How does a small helical protein hold on to a surface where hydrophobic side chains lie among many charged ones? Covering the hydrophobic groups is generally favorable, but a charge that loses its water needs a new partner. Our target, a DUF86 domain-containing protein from a Candidatus Woesearchaeota archaeon, poses this problem at a site rich in glutamate. All structures and binding changes here are computed predictions, not observations.

Target sequence: MEKYLSEAKEELKRADHLLYVSLKYTRTVDVIRNIIERLINSLELTIKDLLEHAREKKLIKEKPSNVGIMCDLIKKTFADEKIKEMVNFFLMLRKISRADYKKSSEYRRHVTMAVILDEIIINISIDKIKEYYEATADFLDYSEKIILGEKYEEY

Starting minibinder: SRAERRRAARREFLRRLAKAYSNFVRYYREKARNNPERRREAFRRFKLQLFLIRELYLWALSQ

Predicted complex (target, then binder):
């Protein structure tokens, strides 16, 4: 039941190490990109676990393998604002990962990945990547509580 | 159209912002005011929510 979520947590631990250890010694955009890939993998695995949970509850017949179809299905299946937010965040990170970007201030505390999207530029600094990490961790926690039937403390 | 999508993104942004603020104020008033640990966690989570709301708004504009 929680196989994918266990793997998602391992990816999050790798992101933690990259963020709080590797990035401290090697302030490069390559490390920032590696962190983003860990977060993407973590979220994908979390989505898979939620869908497997839904399949076991007979809310869906099967879990699709296509990421786009998985994202559409999970939004429909759970009808949950936070799940929708997680999916949109996951898709955003995937687009960021594939987009053109520029590097600046490498090997310094202000190291920045400047991601070029059609209408905007997203500057990913150490502070922003920390926020992405924290958001991912929160989504995993929320998803785990859904799977276990526990209450998530909201404010 | 592009204009319609941008108006929809702005409406969603404003809706989520209002909801996050309303939820934060309710939680702070009802559960956190006299509990330092809950106050710190409430501010942390509210800040994270605002971050996500802004990031996803920017993402919607890039579509």
């Amino acid at each position: 039941m929680e196989k994918y979520l266990s793997e998602a947590k391992e990816e999050l631990k790798r992101a933690d190490h990259l963020l709080y250890v590797s990035l401290k010694y090697t302030r490069t955009v390559d490390v920032i990109r590696n962190i983003i890939e860990r977060l993407i993998n973590s979220l994908e695995l979390t989505i898979k676990d939620l869908l497997e949970h839904a399949r076991e509850k007979k809310l869906i017949k099967e879990k699709p393998s296509n990421v786009g179809i998985m994202c559409d299905l999970i939004k429909k299946t759970f009808a949950d604002e936070k799940i929708k937010e997680m999916v949109n965040f996951f898709l955003m990170l995937r687009k960021i990962s594939r987009a053109d970007y520029k590097k600046s201030s490498e090997y310094r505390r202000h190291v920045t990945m400047a991601v070029i999207l059609d209408e905007i530029i997203i500057n990913i600094s150490i502070d922003k990547i920390k926020e992405y990490y924290e958001a991912t961790a929160d989504f995993l926690d929320y998803s785990e509580k859904i799977i276990l039937g526990e209450k998530y403390e909201e404010y | 159209s592009r204009a319609e999508r941008r108006r929809a993104a702005r409406r969603e942004f404003l809706r989520r912002l209002a909801k996050a603020y309303s939820n934060f104020v309710r939680y702070y008033r009802e559960k956190a005011r006299n509990n330092p640990e809950r106050r710190r966690e409430a501010f942390r989570r509210f800040k994270l929510q605002l971050f996500l709301i802004r990031e996803l708004y920017l993402w919607a504009l890039s579509q």

The binder has 63 residues and meets the site with two helices. Every residue numbered above 80 belongs to the target. Each mutant is compared with its parent, the best design so far.

We begin with R to Y at position 45 and F to Y at position 51, whose predicted interface is far worse than the parent's. In the parent's second helix, R45 forms a salt bridge with target D138 and hydrogen-bonds to Y152 and the E153 backbone, while F51 rests against target K128, E131 and Y132. The mutant cannot be placed reliably, so losing arginine's polar contacts is only a possible cause.

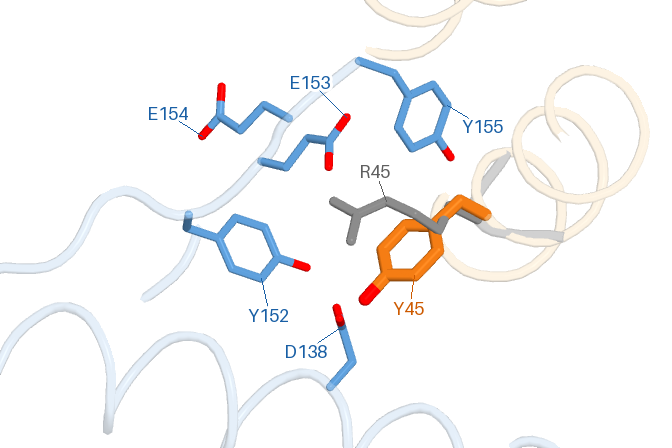
R to Y at position 45, overlaid on the parent's pose, with the old side chain gray, the new one orange and target residues including D138, Y152 and Y155 blue. Throughout, dashed lines are the polar contacts of just the one model drawn; only those that persist from model to model count as bonds in the text.

In the modelled complex, the mutant with R to L at position 45 and F to E at position 51 binds far less favorably than the parent. Its placement is also uncertain. Leucine cannot replace arginine's hydrogen bonds, and the new glutamate may repel target E131.

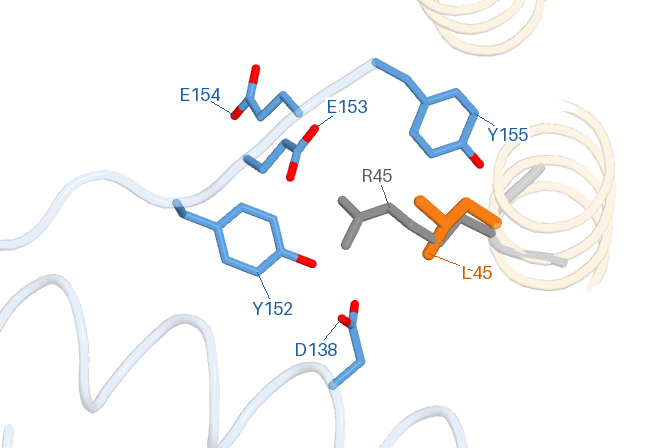
R to L at position 45, overlaid on the parent's pose near target D138, Y152 and Y155.

Q to M at position 49 with L to F at position 58: a worse predicted binder. Q49 hydrogen-bonds to target Y155 and lies against it, whereas methionine only brushes it. Position 58 gives up a glancing contact with target I120. The lost hydrogen bond may matter, as may looser packing at binder L52 and E55.

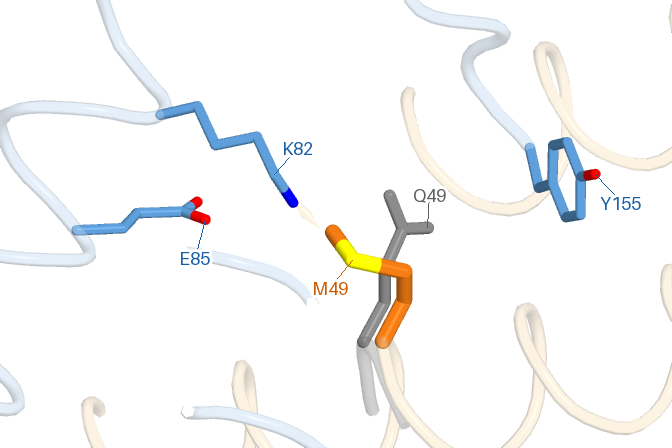
Q to M at position 49, with target K82, E85 and Y155.

With L to F at both positions 52 and 58, predicted binding goes down sharply. L52 sits among target E85, F89, A135 and F139, where a rigid ring may be too bulky. There is no dependable mutant structure to check this against.

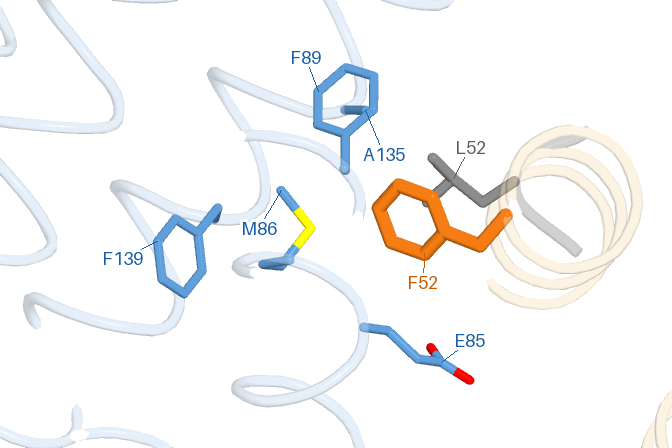
L to F at position 52, among target E85, F89, A135 and F139.

The binder with F to Y at position 46 and W to F at position 59 is a stronger predicted hit than the parent. F59 keeps tryptophan's contacts with target L91 and M92 and adds K95, so the smaller ring may fit this patch better. Position 46 loses its backbone hydrogen bond to target Y155, and binder R54 no longer lies near the like charge of target K128. We cannot divide the credit, and both edits pass into the new parent.

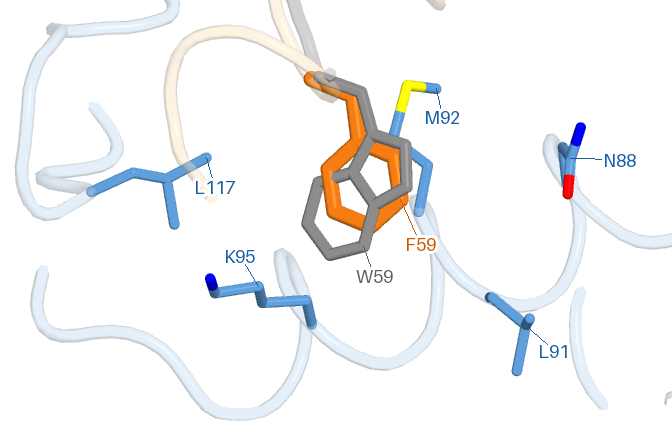
W to F at position 59, with target L91, M92 and K95.

For R to H at position 2 and F to K at position 59, the computed interface is far worse than the parent's. No clear binding arrangement emerges. Histidine, usually neutral, probably weakens the salt bridge from the first helix to target E119, and lysine would bring a charge to hydrophobic L91 and M92, beside positive K95.

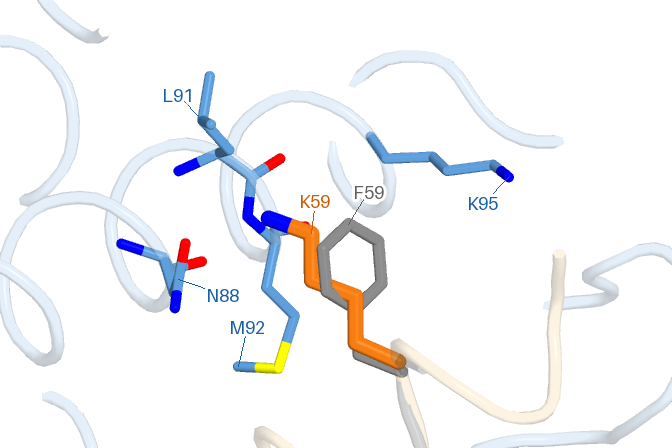
F to K at position 59, overlaid on the parent's pose near target L91, M92 and K95.

Modelled with the target, the mutant with F to L at position 59 and S to G at position 62 binds much less favorably. Leucine keeps target M92 but loses L91 and K95. Glycine only grazes L117 and I120, the target strand residues that serine lay against. This end of the binder seems to lose too much packing, and glycine may also fray the helix.

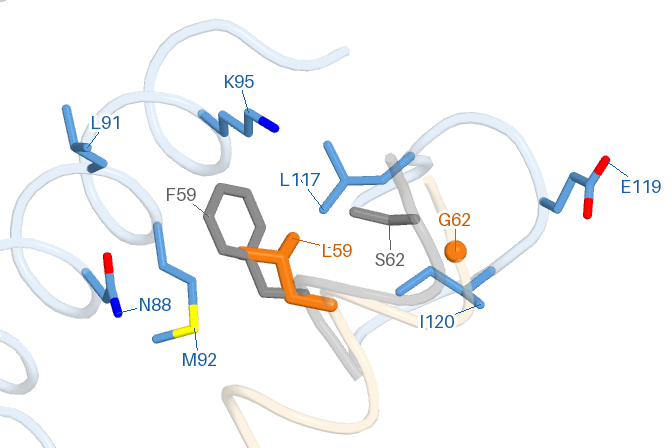
F to L at position 59 and S to G at position 62, with target L91, M92, K95, L117 and I120.

Y to N at position 27 with F to Y at position 51: a far worse binder by prediction. N27, in the first helix, still touches target Y155 and adds a hydrogen bond to its backbone. Y51 keeps phenylalanine's neighbors, target K128, E131 and Y132. The contacts do not explain this loss.

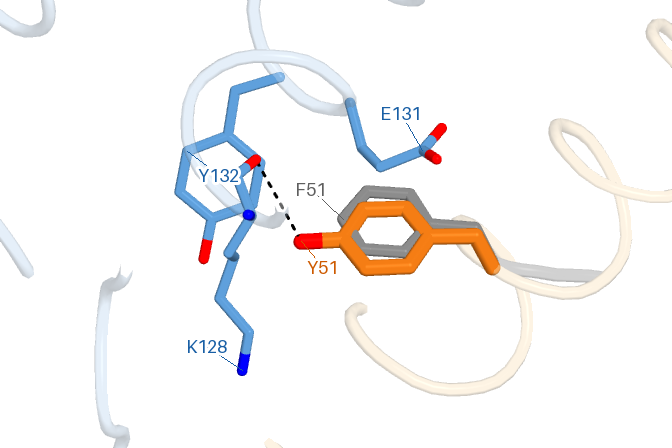
F to Y at position 51, with target K128, E131 and Y132.

With F to K at position 51 and E to D at position 55, expected binding stays about where it was. K51 trades packing against target K128 and Y132 for a salt bridge with E131. The shorter D55 keeps glutamate's salt bridge to K128 and hydrogen bond to Y132. New charge pairing may offset lost packing, and the parent stays.

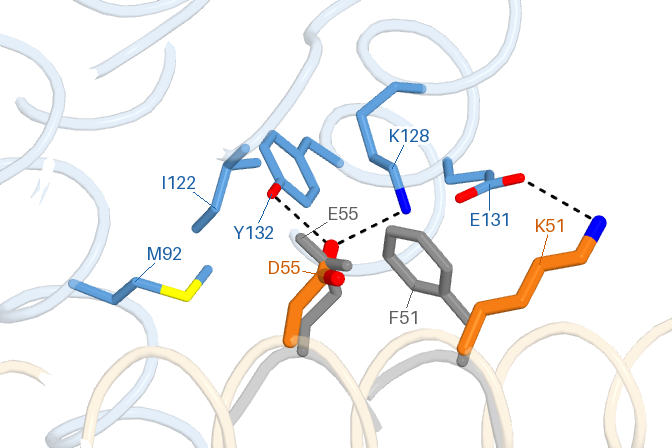
F to K at position 51 and E to D at position 55, with target M92, K128, E131 and Y132.

The binder with K to R at position 47 and S to T at position 62 is predicted to be a stronger hit. K47 had no lasting partner, but arginine's broad charged group reaches target E131 and E134. Threonine keeps serine's contacts with target L117 and I120 and hydrogen-bonds to K95 through both side chain and backbone. Binder L61 also settles against I120. Either edit could account for the gain, and both are carried forward.

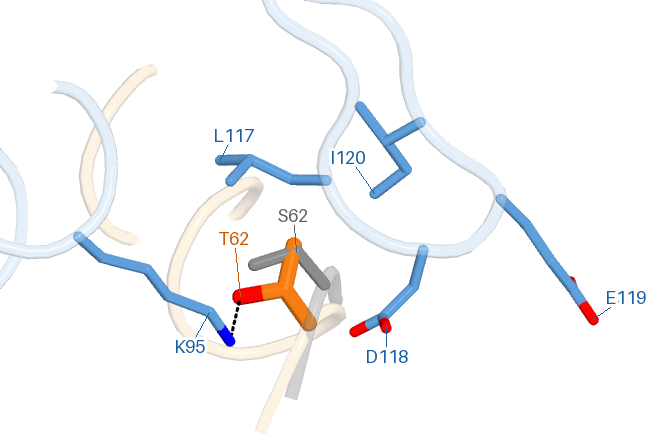
S to T at position 62, with target K95, L117 and I120.

For L to F at position 52 and F to L at position 59, the predicted interface is far worse than that of this new parent. The swap preserves composition, yet yields no trustworthy placement. Plausibly it crowds target F89 and F139 while leaving L91 poorly covered. Each edit has appeared in an earlier large loss, though never alone.

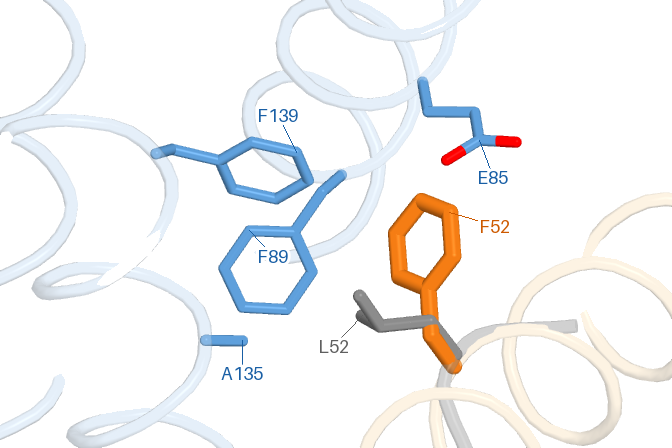
L to F at position 52, with target E85, F89, A135 and F139.

In the computed complex, the mutant with R to K at position 15 and L to V at position 48 binds about as favorably as the parent. K15 loses arginine's salt bridge to target E81, and the smaller V48 keeps target E134 and A135 but no longer reaches D138. These contacts seem dispensable, although a new bridge from binder R45 to target D141 may compensate. Neither edit is kept.

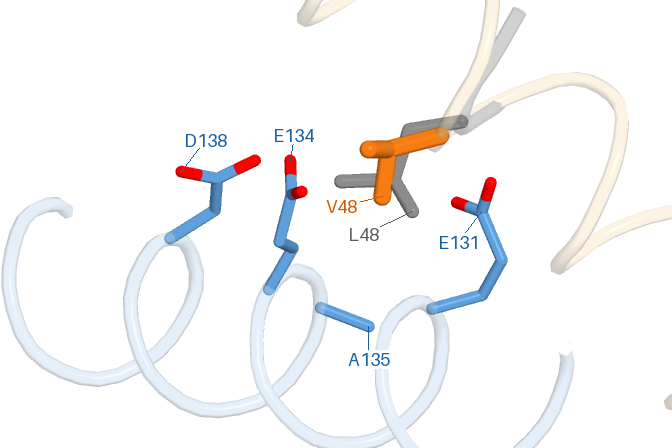
L to V at position 48, with target E134, A135 and D138.

N to K at position 23 with E to Q at position 55: essentially no change in predicted binding. K23 exchanges contact with target Y155 for a salt bridge with E154. Neutral Q55 loses the bridge to target K128 but still lies against M92 and hydrogen-bonds to Y132. A negative charge here thus appears optional, at least alongside K23. The parent remains.

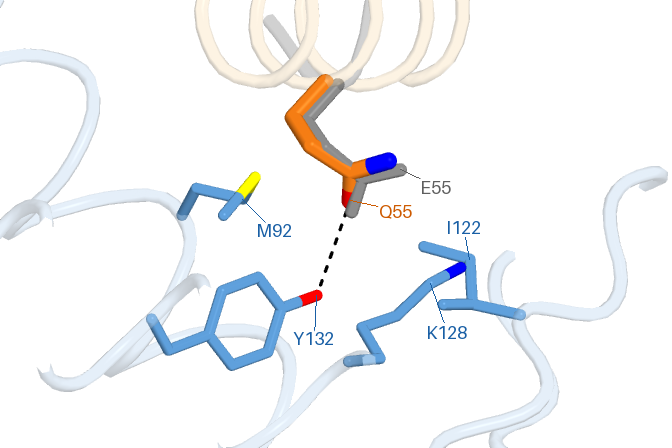
E to Q at position 55, with target M92, K128 and Y132.

With F to Y at position 24 and Y to F at position 46, modelled binding roughly stays put. Y24 makes fuller contact with target Y155, while F46 loses the backbone hydrogen bond to it that Y46 makes in the current parent. Notice that the salt bridges of binder R47 also disappear, at no evident net cost. These edits are not retained.

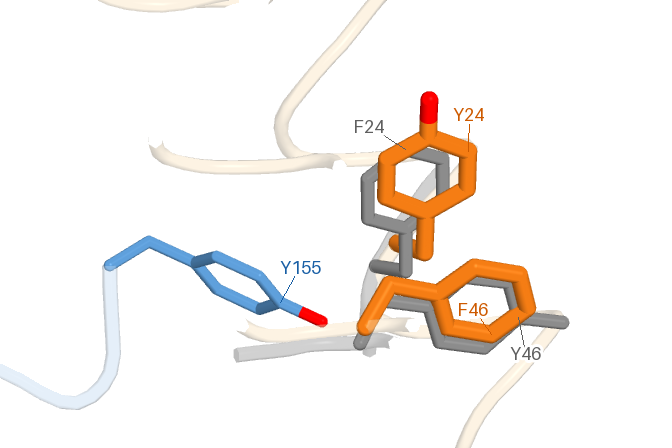
F to Y at position 24 and Y to F at position 46, with target Y155.

The binder with R to M at position 15 and L to D at position 52 is a far weaker predicted hit. Its position on the target is unresolved. Methionine cannot form the bridge to target E81, but that loss was tolerated earlier. Suspicion therefore falls on aspartate, which would bury a charge beside target F89 and F139.

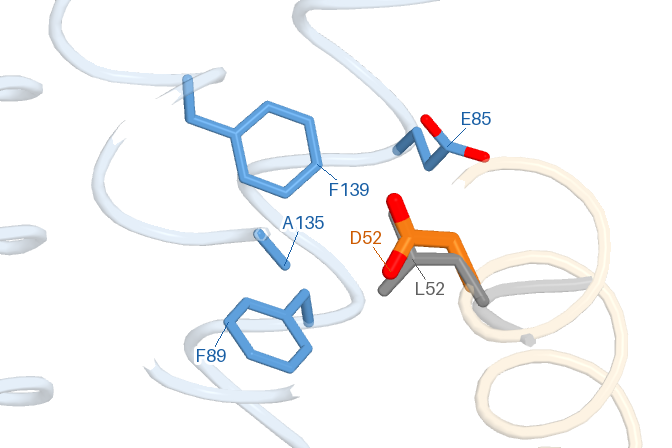
L to D at position 52, overlaid on the parent's pose among target E85, F89, A135 and F139.

For R to K at position 38 and E to R at position 55, the interface is predicted to be worse than the parent's. Neither side chain at 38 holds a contact with the target. R55 still hydrogen-bonds to target Y132, but places a positive charge by K128, where glutamate formed a salt bridge. Repulsion is the likely cost.

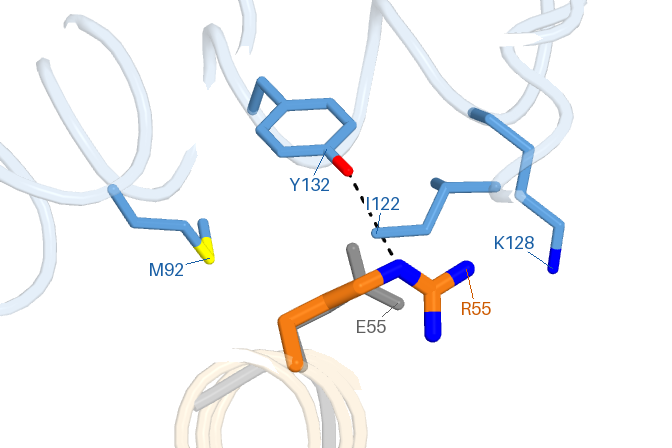
E to R at position 55, with target M92, K128 and Y132.

In the modelled complex, the mutant with R to Q at position 47 and E to D at position 55 binds far less favorably. Glutamine loses the bridges to target E131 and E134, while D55 keeps its polar contacts but no longer packs against K128. It is tempting to blame position 47, since D55 was tolerated alongside K51. However, those bridges vanished once before without a net penalty, so the contacts do not fully explain the drop.

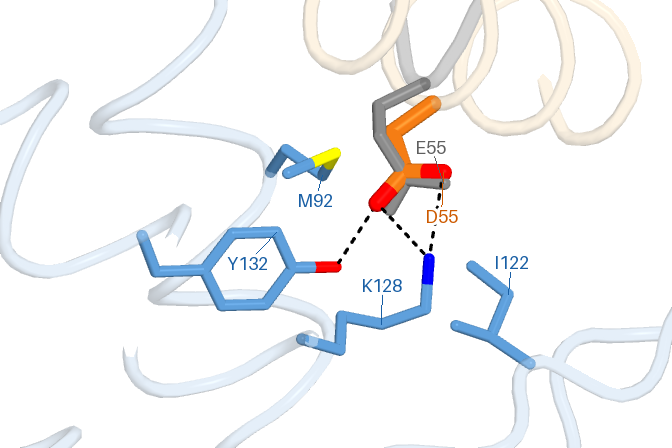
E to D at position 55, with target M92, K128 and Y132.

The best design overall carries F to Y at position 46, K to R at position 47, W to F at position 59 and S to T at position 62. It is predicted to bind better than the start, with a confidently modelled interface.

Final sequence: SRAERRRAARREFLRRLAKAYSNFVRYYREKARNNPERRREAFRRYRLQLFLIRELYLFALTQ

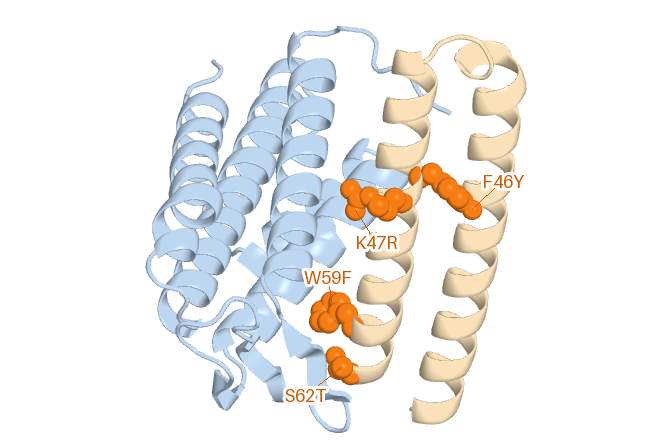
The final complex, with the target pale blue, the binder pale orange and the side chains that differ from the start as orange spheres.

The predictions favor an interface carried by the binder's second helix, with leucine at 52 against target F89 and F139, supported by L48 and L56, and phenylalanine at 59 over target L91 and M92. Around this core they favor arginine at 45 near target Y152 and Y155, arginine at 47 facing E131 and E134, an acidic or neutral hydrogen-bonding group at 55 for Y132, and threonine at 62 for K95. Position 51 suits phenylalanine, with lysine tolerated alongside D55.

Because the edits came in pairs, what to avoid is also an inference: a ring or an acid at 52, leucine or lysine at 59, tyrosine or glutamate at 51, a positive charge at 55, glycine at 62, and uncharged replacements for the arginines at 45 and 47.